Target, a bacterial toxin: MKPFRWSPEKNEIVKAERGMSFERIVVSIEAGGLLDILAHSNQAKYPGQRVLVVACDSYVYLVPFVEEEDYFFLKTVIPSRKATRDYLDQGETDAEK

Starting binder, a nanobody: QVQLQESGGGLVEAGGSLRLSCLGSGLNDDIDYTGWFRQAPGKEREFVASIILFGDNTNYADSVKGRFTISRDNAKNTVYLQMSSLKPEDTAVYYCAGPEDWDEYVWGQGTQVTVSS

Modelled complex:
């Protein structure tokens, strides 16, 4: 797997405003938290971007990224209610009854 | 078109309280983030508080911790900022912000809060 890179300035914004960091995302991926990789829903505006679906702290984050020759460049970290429900809906798993 | 509308600003004495409201429409339902920011004259806009609805994920700037509380009423599609123990230094235009398109925020028009000493 190519190494991950990101903007240090964006990382500070994400930490301060969303309580998450790219470092935490990478640690979660390495611990088996990568649930899926999707095409970006808006290819017209974000051509060639894909999205990592990452579980962290019992919640799901969407991480748009671009693949470069030598690394994956992470663009941002977006908390997602829908993805949390779709990938981590514990009611289905826990409701074995 | 995505629109955010702040309300609830006004003039209040130091030590007083106000509750700001952010009514949102057209935001991406998949993105679970709403924030409050403020800007005093001649200063840069600064982060105040944010909410990620599930998991009790709220974030506060150090300058407002313990005095401000962010909350949401999903039935009304509204995010609130309860401000208490207000200080003259809290005087600013307050904006709510939500994600429009991943990395881009939409901003409301702002509501003025003025705290008299």
């Amino acid at each position: 797997m190519k190494p991950f890179r990101w903007s240090p300035e964006k990382n500070e914004i994400v930490k301060a405003e969303r309580g998450m960091s790219f470092e935490r995302i990478v640690v979660s991926i390495e611990a088996g938290g990568l649930l899926d990789i999707l095409a970006h829903s808006n290819q017209a505006k974000y051509p060639g971007q894909r999205v990592l679906v990452v579980a962290c702290d019992s919640y799901v984050y969407l991480v748009p990224f671009v693949e470069e020759e030598d690394y994956f460049f992470l663009k941002t970290v977006i908390p997602s209610r829908k993805a949390t429900r779709d990938y981590l809906d514990q009611g289905e798993t826990d409701a074995e009854k | 078109q995505v629109q955010l509308q702040e309300s609830g600003g006004g003039l209040v004495e130091a030590g007083g309280s106000l509750r700001l409201s952010c009514l949102g429409s057209g935001l991406n339902d998949d993105i679970d983030y709403t924030g409050w920011f403020r800007q005093a004259p001649g200063k840069e806009r600064e982060f105040v508080a944010s909410i990620i609805l599930f998991g009790d994920n709220t974030n506060y700037a150090d300058s407002v911790k313990g005095r401000f509380t962010i909350s949401r009423d999903n039935a009304k599609n509204t995010v609130y900022l309860q401000m208490s123990s207000l200080k003259p230094e809290d005087t600013a235009v307050y904006y709510c912000a939500g994600p429009e398109d991943w990395d881009e925020y939409v901003w409301g028009q702002g509501t003025q809060v003025t705290v008299s000493s």

Residues are numbered sequentially along each chain, not by an antibody scheme. The target site spans a helical stretch from K10 to R18, a loop with H40 and Y46, strand residues Y59 and Y61, and a segment from T76 to R85. The starting binder meets it with all three CDR loops and part of its framework.

Every structure and binding change here is a computed prediction, unconfirmed by experiment. Each design is made from, and compared with, the best so far, called the template.

## Design 1

Q: Would D30S+D32G+N57A+Y105V count as affinity-maturing?

A: No, predicted affinity erodes sharply, and no reliable pose emerges. In the template, binder D30 and D32 hold the target's P79–K82 stretch, D32 hydrogen-bonds to target Y59, and binder Y105 bonds to target E17 and R18. Binder N57 hardly participates. Trimming side chains on both flanks plausibly removes too much support.

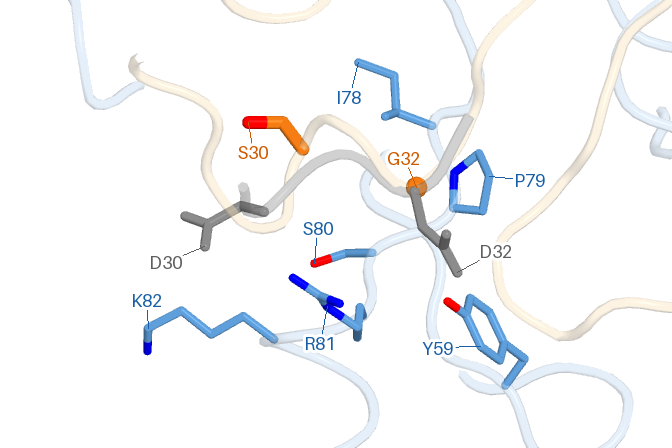
D32G and D30S near target Y59 and I78–K82, with old side chains gray, new ones orange and target residues blue. Throughout, dashed lines are the polar contacts of just the one model drawn; the text follows the consensus of the predictions, so the two can differ.

## Design 2

Q: What does D101V do to binding?

A: Very little, by prediction. Binder D101 in CDR3 has a salt bridge to target K45 and a hydrogen bond to target Y46, while valine only grazes target I78. Those polar contacts appear dispensable, perhaps because water can satisfy the same groups. The template stays.

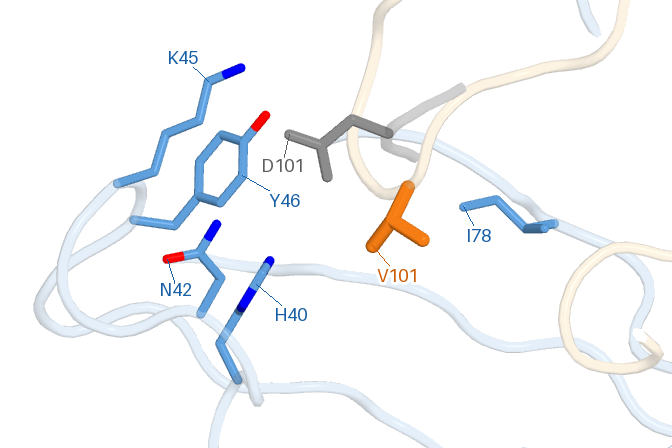
D101V near target K45, Y46 and I78.

## Design 3

Q: Briefly: Y33I+I52V+N59H+D103M and binding?

A: Predicted to impair it, leaving no trustworthy pose. In the template, binder Y33 rests on target R18, binder I52 on target Y59 and P79, and binder D103 on target T76, while binder N59 skims target A16–G19. With all three CDRs altered, no single edit can be blamed.

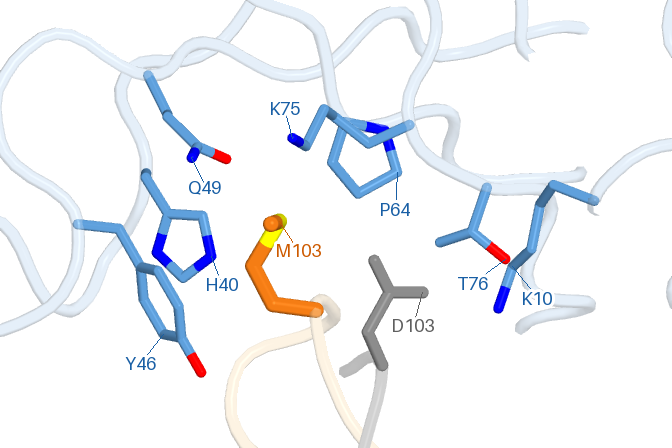
D103M near target K10, K75 and T76.

## Design 4

Q: I'm deciding whether to order Y33L. Does it bind better or worse than the template?

A: Better; predicted binding improves. Tyrosine at this CDR1 position packs against target R18, and leucine touches both R18 and P79. A compact, nonpolar side chain probably fits well between the arginine's hydrocarbon stem and the proline ring. Nearby, binder D30 lets go and D32 trades a backbone bond to target P79 for a bond to the R81 backbone. Y33L enters the template.

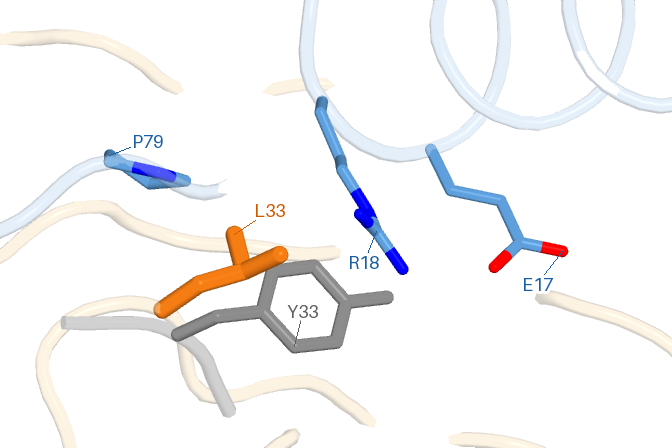
Y33L near target E17, R18 and P79.

## Design 5

Q: Does E100D+D101E hurt or help binding?

A: It is predicted to help. Binder position 100 goes from no steady contact to brushing target I78. Binder D101, by now only grazing target N42 and Y46, becomes a glutamate that hydrogen-bonds to target S41. Binder W102 also shifts toward target S41 and N42. Charge is conserved, so reach and loop shape are the likely causes. Both edits carry forward.

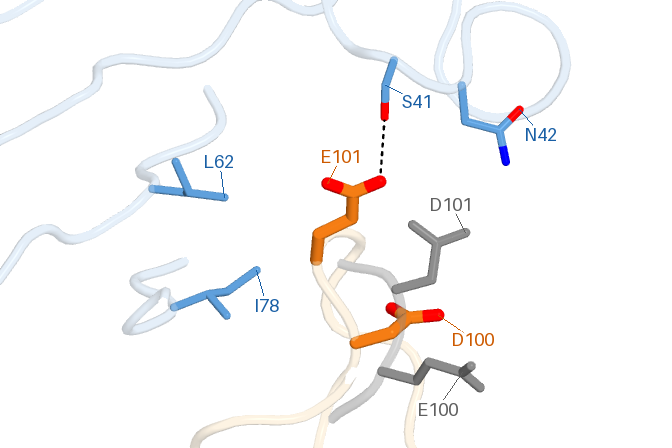
D101E and E100D near target S41, N42 and I78.

## Design 6

Q: Is L33Y an affinity-maturing change?

A: No, computed affinity falls steeply. The restored tyrosine packs on target E17 and R18 and bonds to the E17 backbone, but gives up leucine's contact with target P79. Binder N59 also loses its packing on target R18. An added hydrogen bond apparently cannot make up for a poorer fit.

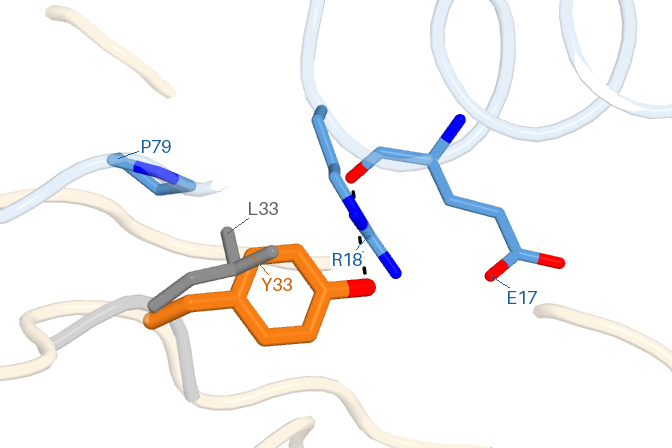
L33Y near target E17, R18 and P79.

## Design 7

Q: What consequence does G55P+Y105R have for binding?

A: Modelled binding becomes much weaker, and the pose shifts. Binder Y105 hydrogen-bonds to target R18; arginine instead forms a salt bridge with target E17 but sits close to the like-charged R18. In CDR2, proline packs on target Y59, which glycine only grazed, and restricts the backbone. Repulsion or stiffness could each contribute.

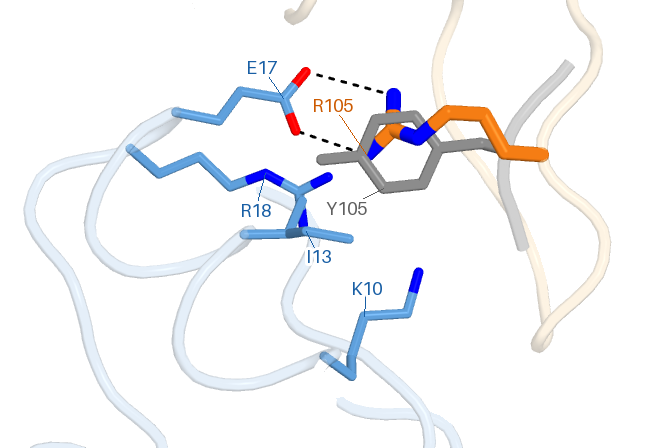
Y105R near target E17 and R18, with the old binder laid onto the new pose.

## Design 8

Q: In short, L33V+I52V+G55F+D100L and binding?

A: Strongly impaired, in the prediction. Binder V33 keeps target P79 but loses R18, and binder V52 gives up isoleucine's packing on target Y59 and P79. Binder F55 gains contact with target Y59, while L100 finds no steady partner. The shorter valines may underfill the patch around the target's proline.

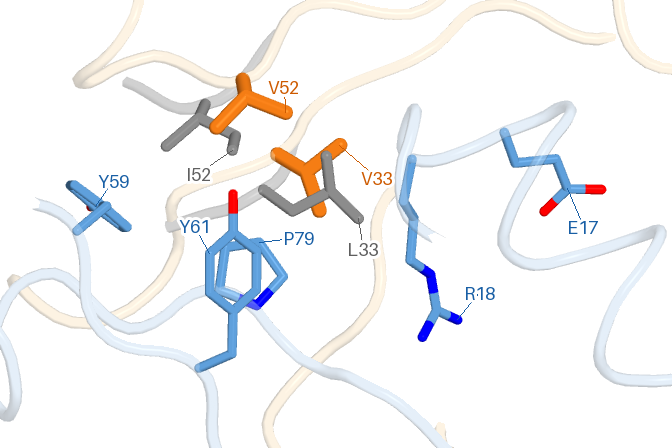
L33V and I52V near target R18, Y59 and P79.

## Design 9

Q: If I order F54G+D56G+P99L+W102Y, should I expect better or worse binding?

A: Better, according to the prediction. Binder P99 hardly touches target R18, whereas leucine packs on both R18 and I78. Binder Y102 retains tryptophan's packing on target H40, N42 and Y46, though not its hydrogen bonds.

In CDR2, position 56 has no steady contact before or after. F54G removes a ring from target R81, which now meets binder L53 and the backbones of binder N28 and I31. Better filling in CDR3 and more room around that arginine could both matter. All four edits join the template, with the credit undivided.

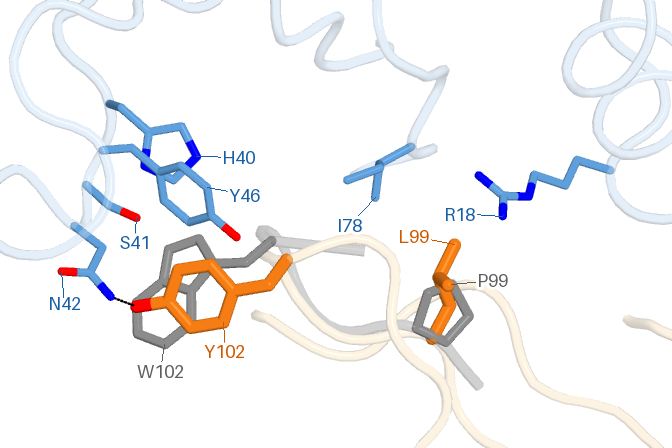
W102Y and P99L near target R18, H40, N42, Y46 and I78.

## Design 10

Q: Does L53I+Y102D hurt or help?

A: Neither; predicted binding holds about level. Binder I53 packs on target R81 just as leucine does. Binder D102 loses the ring's packing on target H40 and N42, but hydrogen-bonds to N42 and the Y46 residue it still rests against. Polar contacts seem able to substitute here. The template is unchanged.

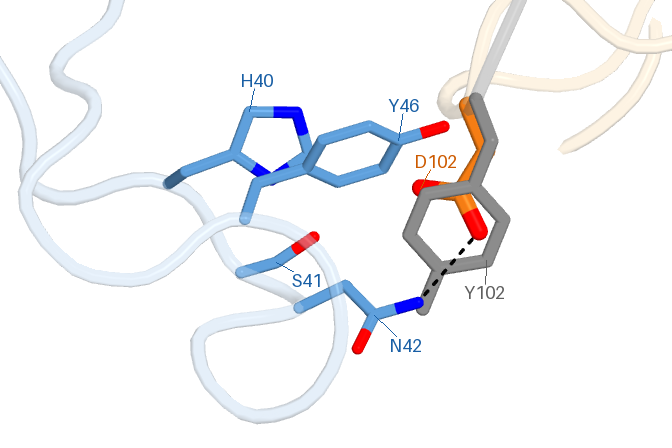
Y102D near target H40, N42 and Y46.

## Design 11

Q: Would D32Y+I52Y mature affinity?

A: No, it erodes predicted affinity. Binder D32 hydrogen-bonds to target Y59 and the backbone of S80 and R81; tyrosine offers only packing along target I78–S80. Binder Y52 keeps isoleucine's partners and adds bonds to target Y61 and the R18 backbone. Those gains may not repay the damage to CDR1, which also loses its backbone bonds to target R81.

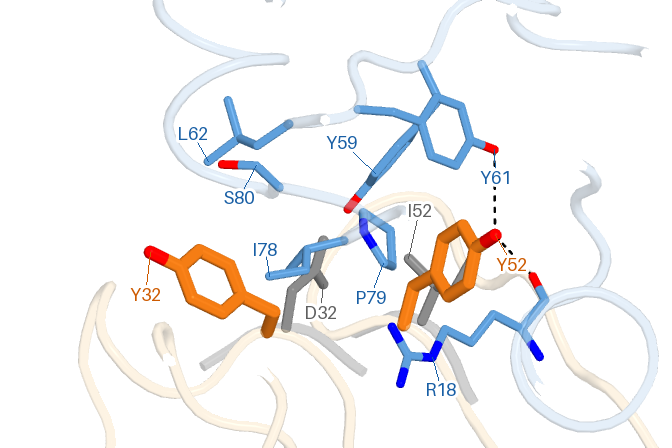
D32Y and I52Y near target R18, Y59, Y61 and I78–S80.

## Design 12

Q: How does L33R+S50D affect binding?

A: Computed binding becomes far weaker, with a displaced pose. Binder R33 abandons leucine's packing on target R18 and P79, and binder D50 loses serine's hydrogen bond to the target E17 backbone. Each edit introduces a charge where the target offers the same sign, a plausible reason for the move.

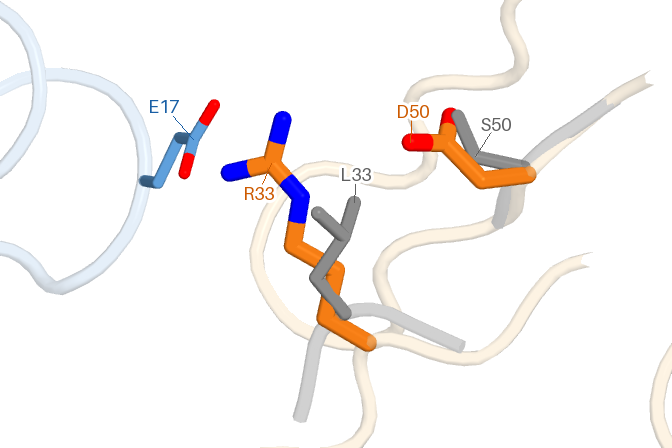
L33R and S50D near target E17, with the old binder laid onto the new pose.

## Design 13

Q: Briefly: D32E+L99I and binding?

A: Predicted to impair it badly. Binder E32 still bonds to target Y59 and the R81 backbone but loses S80, and the backbone bonds from binder N28 and I31 to target R81 disappear. Binder I99 merely brushes target R18 and I78, where leucine packs. Both swaps are conservative, suggesting that length or branching matters as much as chemical class.

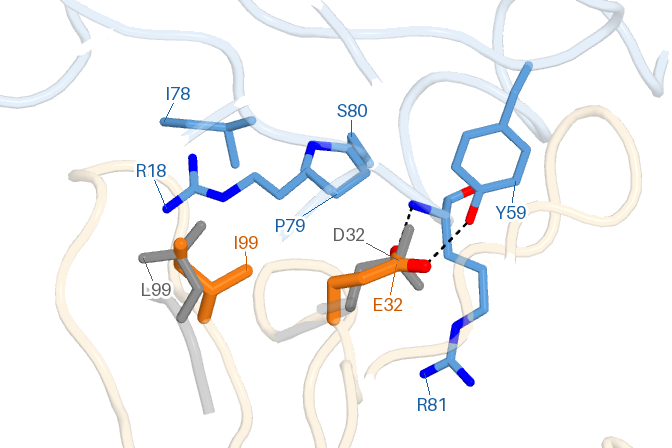
D32E and L99I near target R18, Y59 and I78–R81.

## Design 14

Q: I'm considering D32L+G55N+L99Y+Y102K. Better or worse than the template?

A: Much worse; predicted binding drops. Binder L32 cannot make aspartate's side-chain hydrogen bonds and keeps only target P79. Binder N55 trades a backbone bond to target Y59 for packing. Binder Y99 bonds to target R18 but leaves I78, and binder K102 scarcely reaches target Y46. The losses are too widespread to pin on one edit.

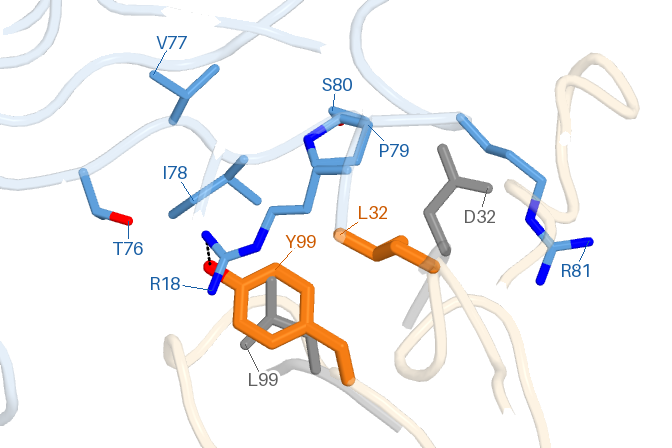
D32L and L99Y near target R18 and I78–R81.

## Design 15

Q: Does N59A+L99F hurt or help binding?

A: It hurts, as modelled. Binder N59 packs on target E17 and R18 and bonds to the G19 backbone; alanine keeps only faint contact with that helix. Binder F99 barely meets target R18 and loses I78. Both edits appear to loosen the hold around the target's arginine.

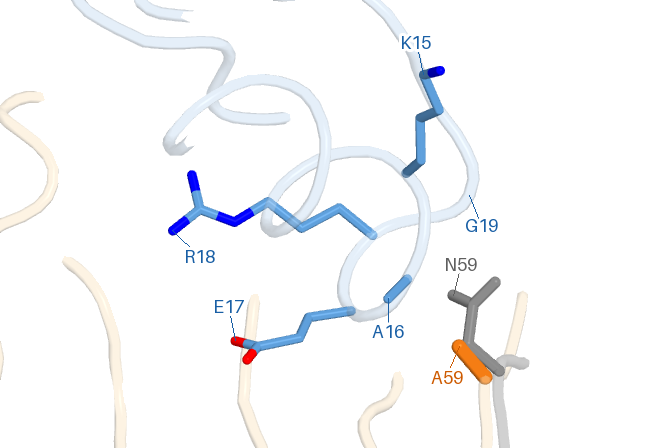
N59A near target A16–G19.

## Design 16

Q: Does I52W+G54W+N59Q+D103L qualify as affinity-maturing?

A: No, predicted affinity suffers greatly. Binder D103 forms salt bridges with target K10 and R18 and a hydrogen bond to T76, all of which leucine exchanges for packing on target P64 and I78. Binder Q59 loses the bond to target G19, and binder W52 swaps target Y59 for R18 and Y61. Binder W54 lands on target R81, which loses its bonds to the CDR1 backbone. Added bulk seems a poor replacement for these polar contacts.

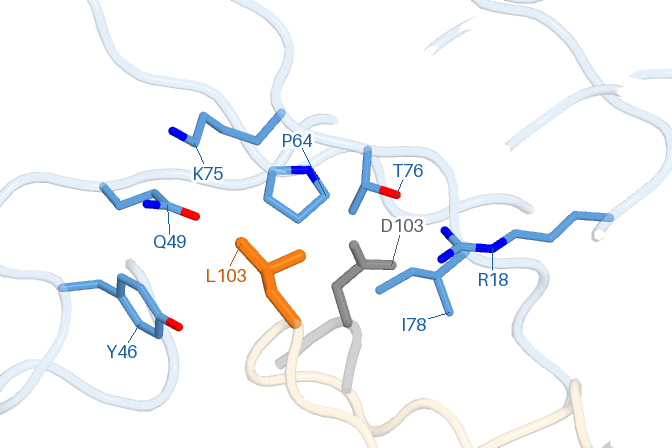
D103L near target R18, P64, T76 and I78.

## Design 17

Q: What follows for binding from D32L+D103W?

A: It becomes much weaker in the prediction, and no dependable pose is found. Hydrophobic side chains replace both the binder aspartate that holds target Y59, S80 and R81 and the one that pairs with target K10 and R18. Losing polar anchors in two loops is a likely explanation.

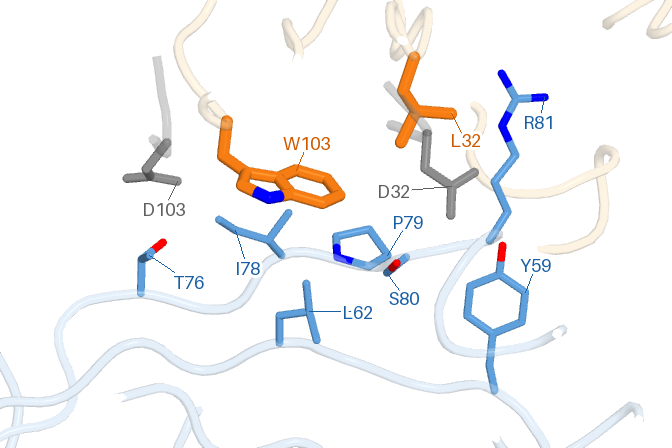
D103W and D32L near target Y59, T76 and I78–R81, with the variant laid onto the earlier design's pose.

## Design 18

Q: In brief, N59I+Y105V and binding?

A: Severely impaired, by prediction, and the binder's placement is uncertain. In the template, binder N59 bonds to the target G19 backbone and binder Y105 to target E17. Neither new side chain can hydrogen-bond, which may leave that end of the target helix poorly held.

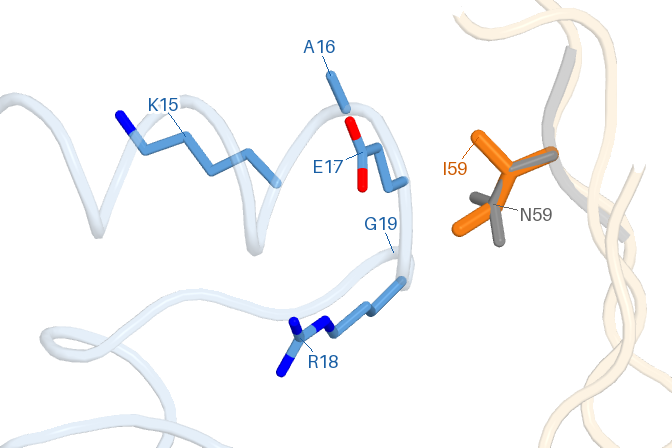
N59I near target A16–G19, with the variant laid onto the earlier design's pose.

## Design 19

Q: Before I order L33F+G55I+E101D+Y102W, does it bind better or worse?

A: Neither; predicted binding is about the same. Binder F33 keeps target R18 and exchanges P79 for E17, while binder I55 replaces a backbone bond to target Y59 with packing. Binder D101 picks up target L62, and binder W102 packs only on target H40. Gains and losses may cancel, and leaving target P79 is evidently not always costly. The template stays.

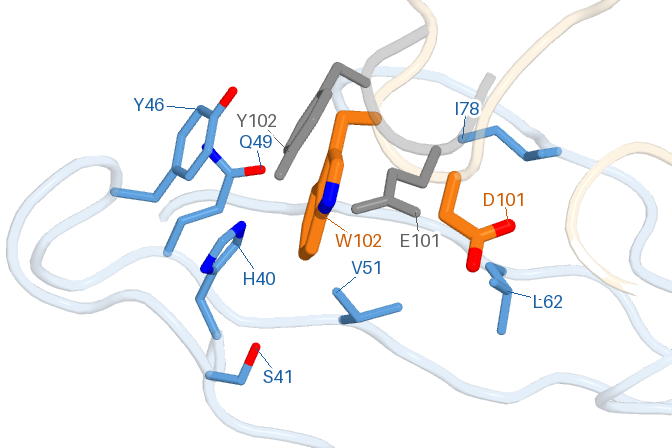
Y102W and E101D near target H40, Y46 and L62.

## The best design

Design 9 is the best overall and is predicted to bind far better than the start, with a confidently modelled interface. It carries Y33L+F54G+D56G+P99L+E100D+D101E+W102Y.

Its sequence: QVQLQESGGGLVEAGGSLRLSCLGSGLNDDIDLTGWFRQAPGKEREFVASIILGGGNTNYADSVKGRFTISRDNAKNTVYLQMSSLKPEDTAVYYCAGLDEYDEYVWGQGTQVTVSS

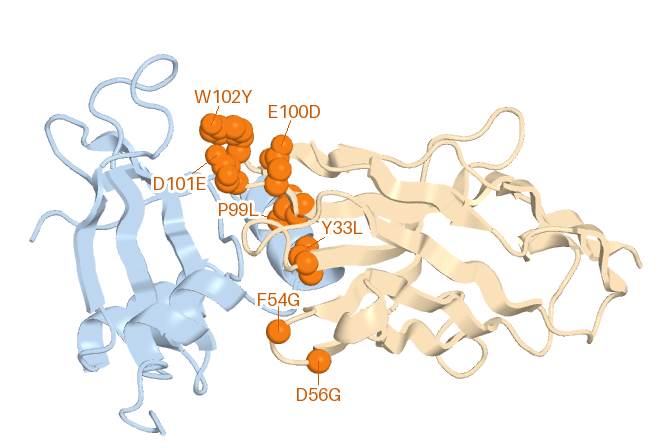
The final complex, with the target pale blue, the binder pale orange and side chains that differ from the start as orange spheres.

## What this target wants

The predictions favor nonpolar packing around target R18, I78 and P79. The clearest evidence is at binder position 33, where leucine beats tyrosine in both directions, though phenylalanine is tolerated in one combination. Binder L99 and I52 complete this patch, and framework F37 and F47 rest on target E17.

Around that core they favor well-placed polar groups: binder D32 for target Y59 and the S80–R81 backbone, D103 for target K10, R18 and T76, and S50, N59 and Y105 for target E17–G19. Every design replacing one of these fares worse, although always alongside other edits. Binder positions 53, 55, 101 and 102 look more forgiving, and glycine at 54 may leave useful room for target R81.

The predictions argue against placing like charges beside target E17 or R18, shrinking the central hydrophobic side chains, and trading the anchoring aspartates for hydrophobic bulk.